The target was a HEAT repeat domain-containing protein from Cyanophyceae.

Target sequence: MSENSLQTIFRKIKEGMASTEWLRYEVDSNALVKALKEAPTDHARIILCDVLGWRHEKRAVPIIINMLENDSFKVRSSAADALAKIGDPTSGNALLHRLELPEPKISVRRMLLAALGAVDCQEAIPLLIEYLQNPDPSQRGSAAWSLGEMRATEALQKLENALRSERSQYPRERMIEAIRKIKE

Starting binder sequence: MIELIKRIKKLIKKVDKTEPAQAADIYEILEKLQKGEINEKEALKKLKDLANETFRITYKEAIEKFLK

In silico complex, binder last:
């Protein structure tokens, strides 16, 4: 459709005229994937990545994986979030690899931790268990959430141990929920 | 203060359904408010800052609806 051309998409994004409803429901998925591949700015990458994640568009996964190494932490965070929403297991190795590299932004690291569970990255379970003792409560919580999403029964005792000493509301709630999910 | 705490807990429940990793920031605000480390005006400002700084559509919309 001419209204869904790349030029129209990029112009509306640049001008702040690309409404959430339009992006989610009216732009063709093929056009969105191509627009993400050819995005001219980090602003466009973030918006398109979020919409493609919301749509669960698996065709965007290879492009979004490349965004995990972007110079912008906002792009890296958006990439991890979108991969989590898409839930494609083919993302697992890339997410795990990125988490093993230096990542200075806690907001990105907690998204990577959550994304590992969302894509069912079983290889990450030992690392997620280690993160249950991380000094940062948001990382402890994201690790717990992921272990629950994957029904990681090998983590059950570690989760119960961590819960007994957990003082922060966020990781405590995530540990409770994870234990419940594992025992279902 | 009690009313705002109740409203923030409801926001957390909405965010937990769709953006569970993002809920950490809202939990932090709630904990600081409950401990008296910030007041209601400061808590609302922190929530407004979260909405203004994010491009995650669902998360932004949830916070903006809360602020209205």
């Amino acid at each position: 459709m001419s209204e869904n051309s790349l030029q129209t998409i990029f112009r509306k994004i640049k001008e702040g005229m690309a409404s959430t409803e339009w992006l989610r429901y009216e732009v063709d998925s093929n056009a969105l994937v191509k627009a993400l591949k050819e995005a001219p700015t980090d602003h466009a990458r973030i918006i398109l990545c979020d919409v493609l994640g919301w749509r669960h568009e698996k065709r965007a996964v290879p492009i979004i994986i490349n965004m995990l190494e972007n110079d912008s932490f906002k792009v890296r965070s958006s990439a991890a979030d979108a991969l989590a929403k898409i839930g494609d297991p083919t993302s697992g190795n890339a997410l795990l690899h990125r988490l093993e590299l230096p990542e200075p932004k806690i907001s990105v690291r907690r998204m990577l931790l959550a994304a590992l569970g969302a894509v069912d990255c079983q290889e990450a379970i030992p690392l997620l268990i280690e993160y249950l003792q991380n000094p940062d409560p948001s990382q402890r919580g994201s690790a717990a959430w992921s272990l629950g999403e994957m029904r990681a029964t090998e983590a059950l005792q570690k989760l119960e141990n961590a819960l007994r000493s957990e003082r922060s509301q966020y990781p405590r709630e995530r540990m409770i929920e994870a234990i419940r999910k594992i025992k279902e | 203060m009690i009313e705002l705490i109740k409203r923030i807990k409801k926001l957390i429940k909405k965010v937990d359904k769709t953006e569970p990793a993002q809920a950490a920031d809202i939990y932090e605000i709630l904990e600081k408010l409950q401990k008296g480390e910030i007041n209601e005006k400061e808590a609302l400002k922190k929530l407004k800052d979260l909405a203004n700084e994010t491009f995650r559509i669902t998360y932004k919309e949830a916070i903006e609806k809360f602020l209205k």

All structures were predicted, and every statement about binding rests on a computed assessment of those models rather than on measurement.

The E61D mutant was predicted to bind about as well as the starting design, which remained the parent. Glu61, in the binder's fourth helix, had formed a salt bridge with target Arg24, whereas the shorter aspartate made no lasting contact. That bridge therefore appeared dispensable.

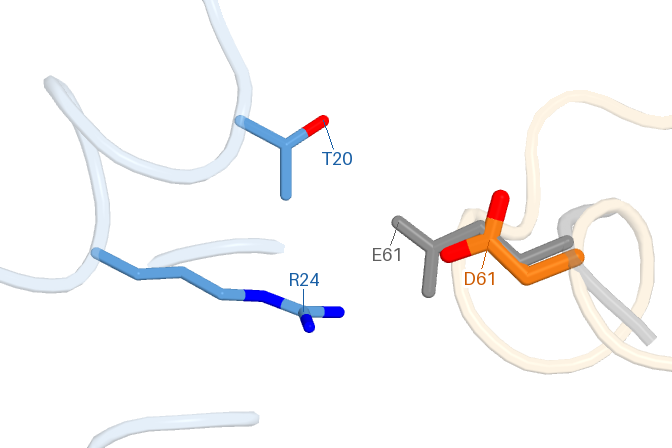
E61D is shown near target Thr20 and Arg24, with the old side chain in gray, the new one in orange and target residues in blue. In every panel, a dashed line is a polar contact in that particular model; the text counts only contacts that most of the models share.

R56F also left predicted affinity essentially unchanged and was not adopted. In the loop before the fourth helix, binder Arg56 had hydrogen-bonded to target Ser77 and rested against Asp81. Phenylalanine gave up the hydrogen bonding but lay across Ser77, Ser78, Asp81 and Met111, suggesting that nonpolar contact could compensate. Elsewhere, binder Gln34 lost its hydrogen bond to target Gln169.

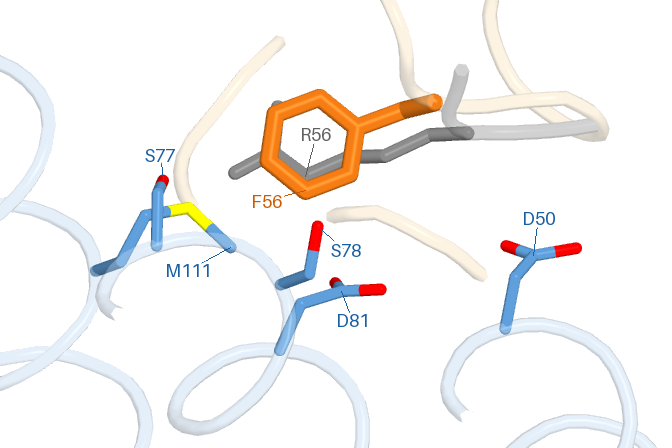
R56F is shown with target Ser77, Ser78, Asp81 and Met111.

For A21P, no appreciable change in binding was predicted, and the parent was kept. Ala21, at the start of the binder's second helix, had touched target Met111 and made a backbone hydrogen bond to Arg110. Proline, which is often tolerated at the beginning of a helix, exchanged these for contact with target Ala114.

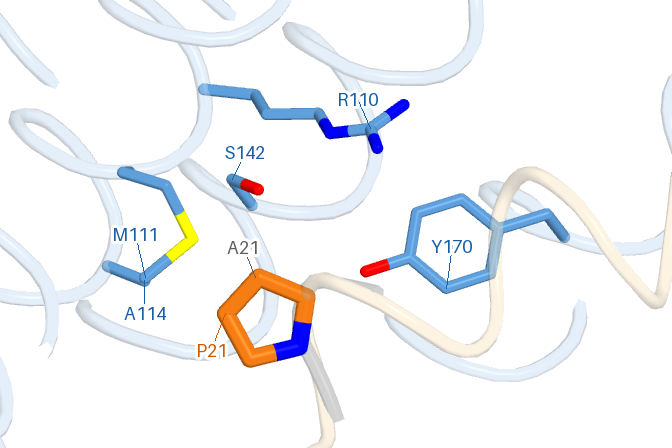
A21P is shown with target Arg110, Met111 and Ala114.

The Q34F substitution was expected to reduce affinity and was discarded. Farther along the second helix, Gln34 had hydrogen-bonded to target Gln169, while phenylalanine found no stable partner. A polar group may suit this site better, although the same bond had disappeared in the R56F mutant without a net cost.

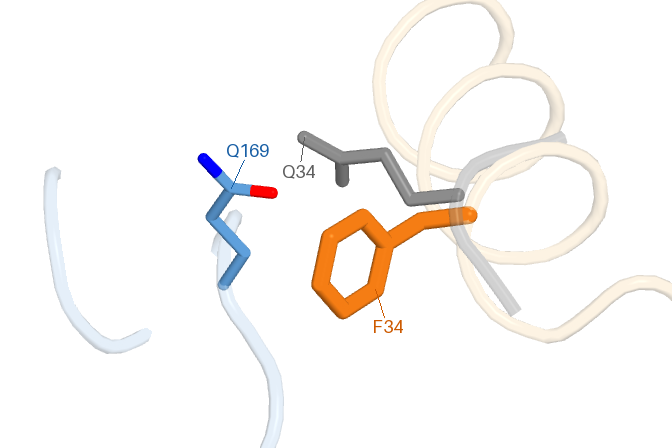
Q34F is shown with target Gln169.

Y27M was predicted to impair binding severely and was rejected. From the second helix, the ring of binder Tyr27 had lain against target Gln169, Tyr170 and Glu173. Methionine retained only Tyr170, so a flexible chain was probably a poor replacement for the broad aromatic surface.

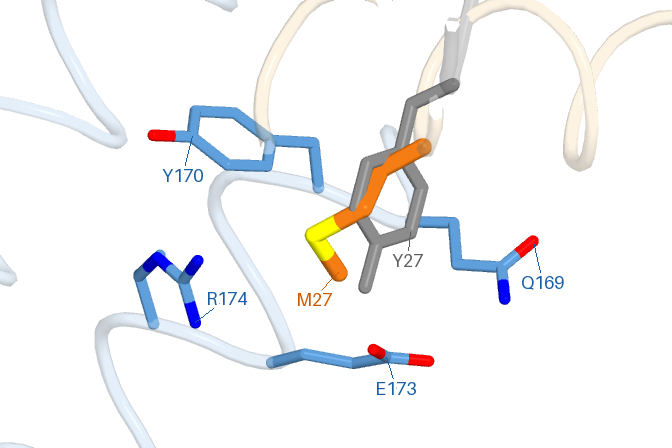
Y27M is shown with target Gln169, Tyr170, Glu173 and Arg174.

A mutant combining D16S, E31M and F55L was predicted to bind far worse and was set aside. In the parent, Asp16 in the first helix had paired with target Arg174, Glu31 in the second had hydrogen-bonded to the backbone of target Gln169, and loop residue Phe55 had touched target Ile46. The mutant could not be placed reliably on the target, leaving both its contacts and the responsible substitution unknown.

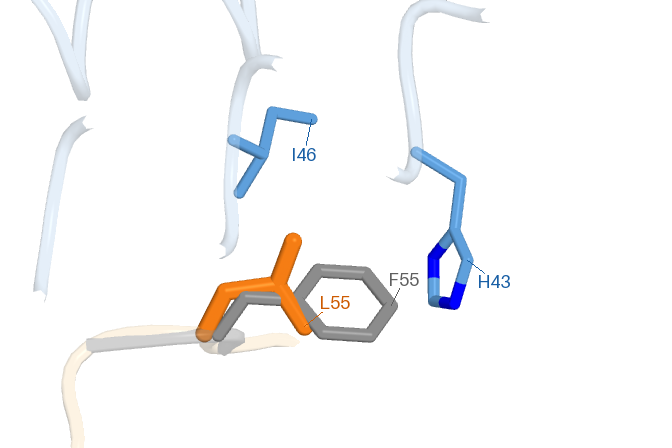
F55L is shown near target His43 and Ile46, with the mutant superimposed on the parent's pose.

E19H was predicted to improve binding, and this mutant became the parent. In the loop between the binder's first two helices, Glu19 had formed a salt bridge with target Lys85 but also sat close to the like charge of Asp81. Histidine only grazed these residues, while binder Thr18 gained a backbone hydrogen bond to Lys85. Relief of the repulsion plausibly outweighed the lost bridge.

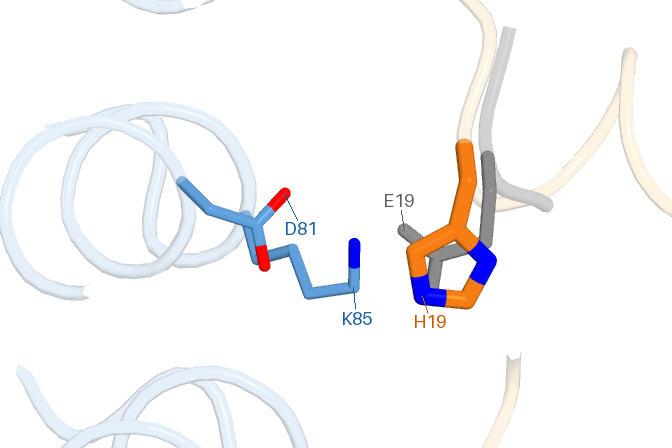
E19H is shown with target Asp81 and Lys85.

Together, D16V and T58E were expected to enhance affinity, and both were carried forward. Val16 replaced the salt bridge to target Arg174 with nonpolar contact against that residue. In the fourth helix, Thr58 had hydrogen-bonded to target Arg24, whereas Glu58 hydrogen-bonded to Trp54 and formed a salt bridge with Lys85. Binder Tyr27 also acquired hydrogen bonds to target Glu173 and Arg174, though Thr18 lost its bond to Lys85. The gain could not be assigned to either substitution alone.

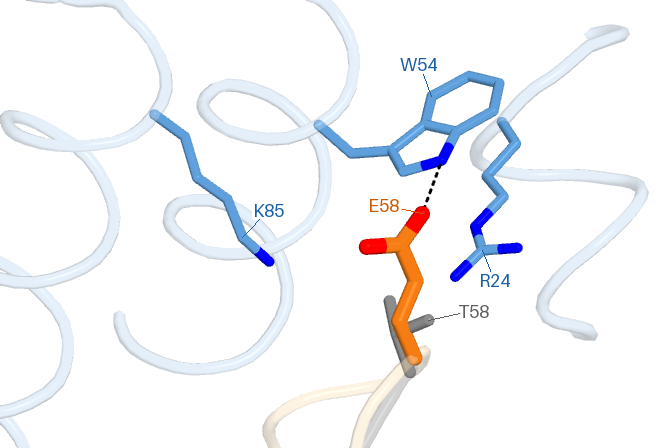
T58E is shown with target Arg24, Trp54 and Lys85.

The Q22E, F55Q and R56F mutant was predicted to bind better and replaced the parent. In the second helix, Glu22 kept the glutamine's contact with target Met111 and added a salt bridge to Arg110. Gln55 still touched target Ile46, as phenylalanine had, but also hydrogen-bonded to Ser78 and the Lys74 backbone. Phe56 again traded hydrogen bonds for nonpolar contact extending to Met111. Binder Glu53 gained a backbone hydrogen bond to target Lys74, while Glu58 lost its bond to Trp54. Because R56F alone had been neutral in the starting design, the new polar contacts at 22 and 55 were the likelier contributors.

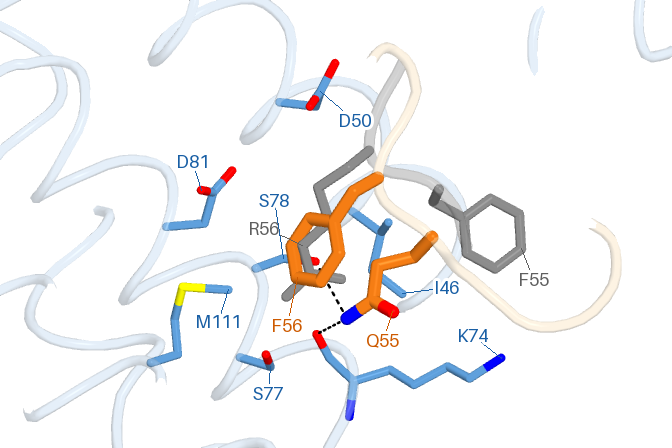
R56F and F55Q are shown with target Ile46, Lys74, Ser77, Ser78, Asp81 and Met111.

Introducing E22Q, A24E and E31K, all in the second helix, was expected to reduce affinity sharply, so none was retained. Gln22 lost the salt bridge to target Arg110, and Lys31 lost the glutamate's hold on target Gln169. Glu24 kept the alanine's contacts with target Ser138 and Tyr170 and added a hydrogen bond to Ser138, but brought bulk and charge to a site that had held a methyl group. Binder Tyr27 and Gln34 also lost hydrogen bonds, to Arg174 and Gln169 respectively. Any of these changes could have contributed.

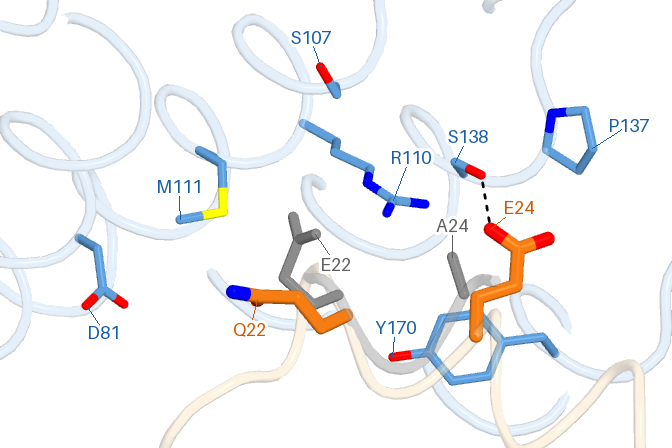
A24E and E22Q are shown with target Arg110, Met111, Ser138 and Tyr170.

With F56Y, predicted binding stayed about the same, and the parent was retained. Tyrosine preserved the ring's contacts with target Ser77, Asp81 and Met111 and added a hydrogen bond to Ser77. As in the earlier comparison with arginine, hydrogen bonding from this loop position seemed to offer no net advantage.

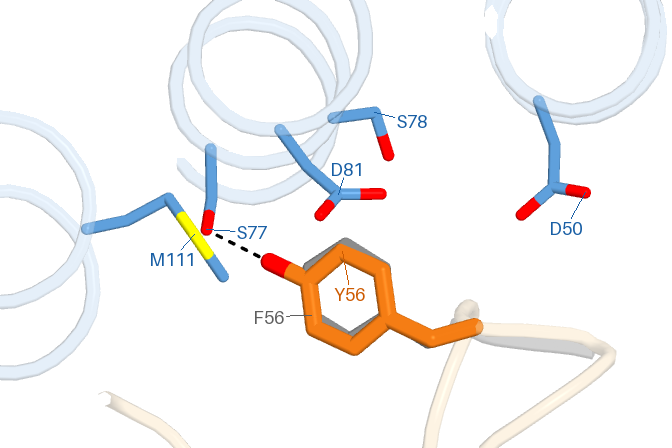
F56Y is shown with target Ser77, Asp81 and Met111.

The combination of E22W, Y27F and E53D was predicted to impair binding greatly and was not pursued. Trp22 touched target Asp81 and Met111 but could not maintain the Arg110 salt bridge. Phe27 kept the ring contacts of tyrosine yet, lacking its hydroxyl, lost the hydrogen bonds to target Glu173 and Arg174. Asp53, in the third helix, preserved the backbone bond to target Lys74. The polar losses at 22 and 27 were thus the more probable causes, though they were not separated.

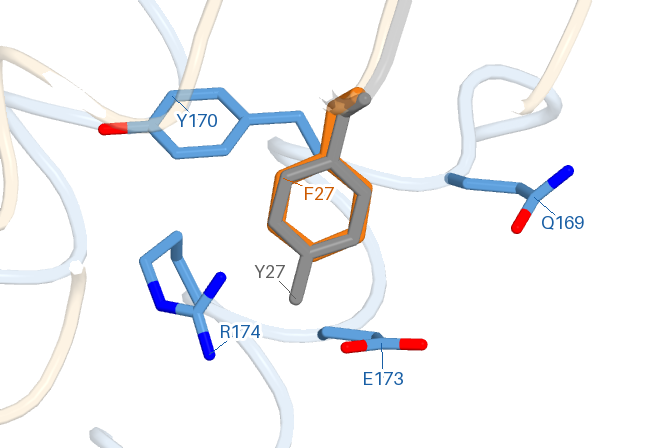
Y27F is shown with target Gln169, Tyr170, Glu173 and Arg174.

I57M was expected to have little effect on affinity and was not carried forward. At the start of the fourth helix, methionine touched target Thr20 and Asp50 just as isoleucine had. It added a backbone hydrogen bond to Asp50, and binder Glu61 regained its salt bridge with target Arg24. The site apparently accepted either hydrophobic shape.

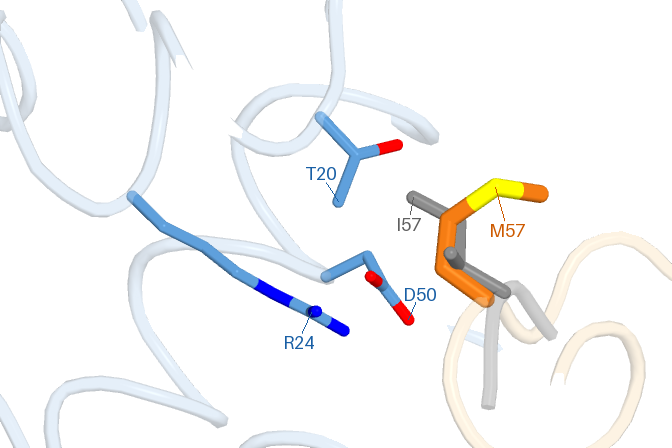
I57M is shown with target Thr20, Arg24 and Asp50.

A mutant carrying A24M and Q34K was predicted to bind worse, leaving the parent in place. Met24 extended the alanine's contacts with target Ser138 and Tyr170 to include Pro137, while Lys34 failed to keep the hydrogen bond to target Gln169. Binder His19, Glu31 and Glu53 lost their hydrogen bonds to target Lys85, Gln169 and Lys74, respectively. The larger residue at 24 may have shifted the binder, but the change at 34 could also have accounted for the decline.

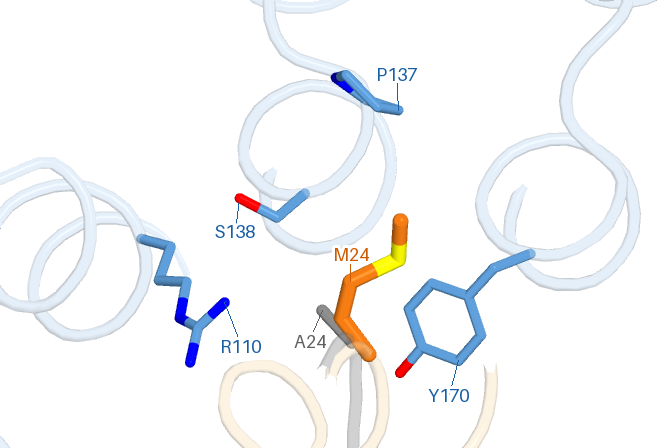
A24M is shown with target Pro137, Ser138 and Tyr170.

Pairing V16A with D25S was expected to reduce affinity substantially, and both were dropped. Ala16 no longer reached target Arg174 as valine had. In the second helix, Asp25 had formed a salt bridge with target Arg110, which serine scarcely contacted. Each substitution removed an interaction with an arginine, and their shares of the loss were not resolved.

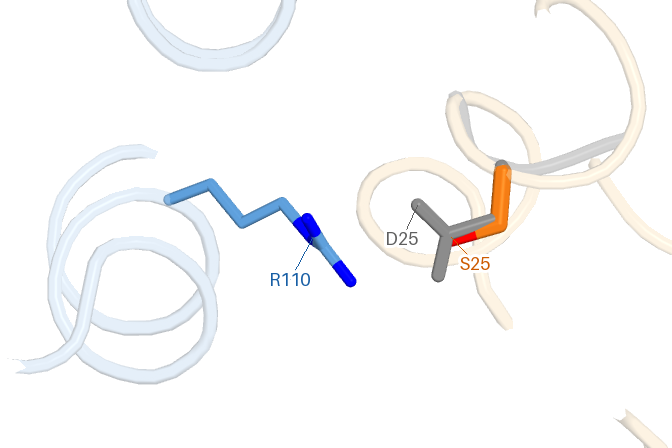
D25S is shown with target Arg110.

The A21E, A24L and Q55M mutant was predicted to bind much worse and was abandoned. In the parent, Ala21 had sat against target Arg110 and Met111, Ala24 against Ser138 and Tyr170, and Gln55 had hydrogen-bonded to Lys74 and Ser78. No dependable model of the mutant complex emerged. Crowding at the alanine sites and removal of the glutamine's amide were plausible explanations, but there were no reliable contacts to support either.

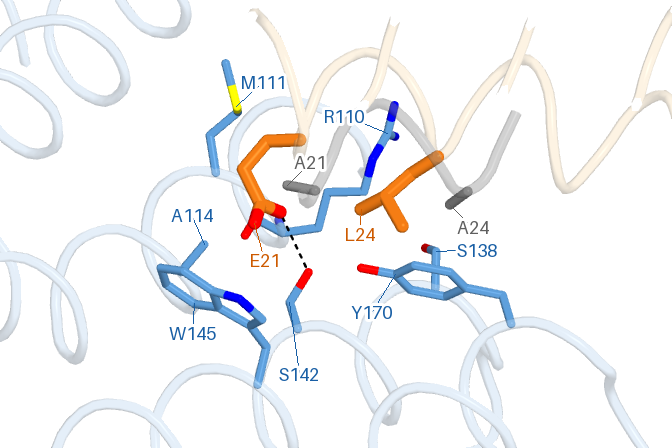
A21E and A24L are shown with target Arg110, Met111, Ser138 and Tyr170.

P20W was predicted to impair binding and was not adopted. Binder loop residue Pro20 had rested against target Trp145 and made a backbone hydrogen bond to Tyr170. Tryptophan kept both and also reached Ala114 and Ser142, but neighboring Val16, His19 and Ala21 lost interactions with target Arg174, Lys85 and Arg110, respectively. Its bulk, or the loss of proline's rigidity, may have unsettled the loop.

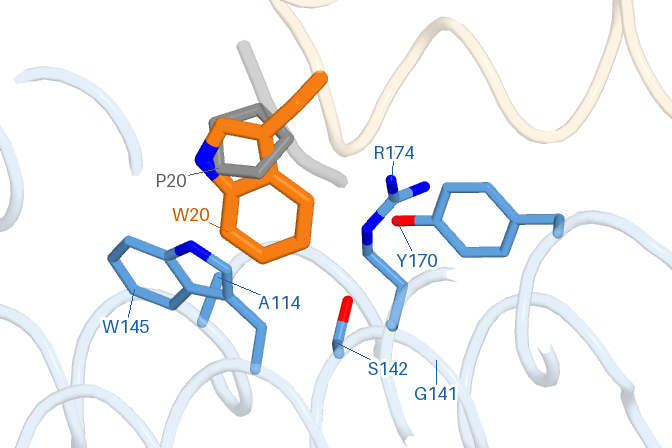
P20W is shown with target Ala114, Ser142, Trp145 and Tyr170.

The best design overall carried D16V, E19H, Q22E, F55Q, R56F and T58E. It was predicted to bind far better than the starting design, and its interface was modelled with confidence.

Final binder sequence: MIELIKRIKKLIKKVVKTHPAEAADIYEILEKLQKGEINEKEALKKLKDLANETQFIEYKEAIEKFLK

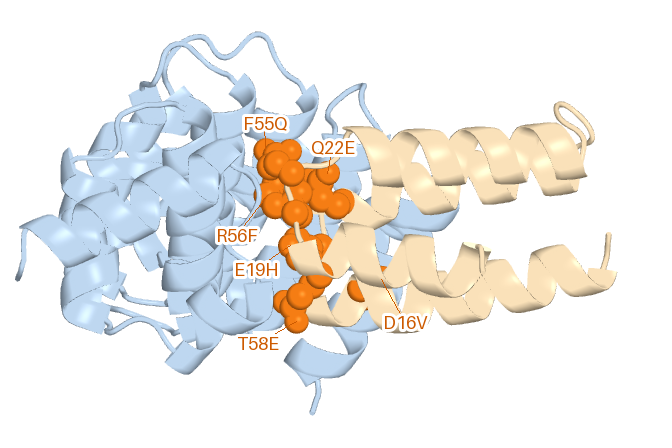
The final complex is shown with the target in pale blue, the binder in pale orange and side chains that differ from the start as orange spheres.

Overall, the predictions favored an interface carried by the binder's second helix and the loop before it. The clearest requirement was tyrosine at 27, with its ring against target Gln169, Tyr170 and Glu173 and its hydroxyl available to Glu173 and Arg174. Proline at 20 suited target Trp145, glutamine at 34 suited Gln169, and histidine at 19 was preferred to an acid beside Asp81. Evidence from combined substitutions also supported acidic residues at 22 and 25 for target Arg110, glutamate at 31 for Gln169, valine at 16 against Arg174, alanine at 24 against Ser138 and Tyr170, and glutamine at 55 for Lys74 and Ser78. Glu58 arrived in a favorable pair but was not among the final contacts. Binder positions 56, 57 and 61 tolerated the replacements tried, and 21 accepted proline. The predictions argued against adding bulk at 20 or 24, placing negative charge next to target Asp81, removing the acids facing Arg110, or giving up the tyrosine at 27.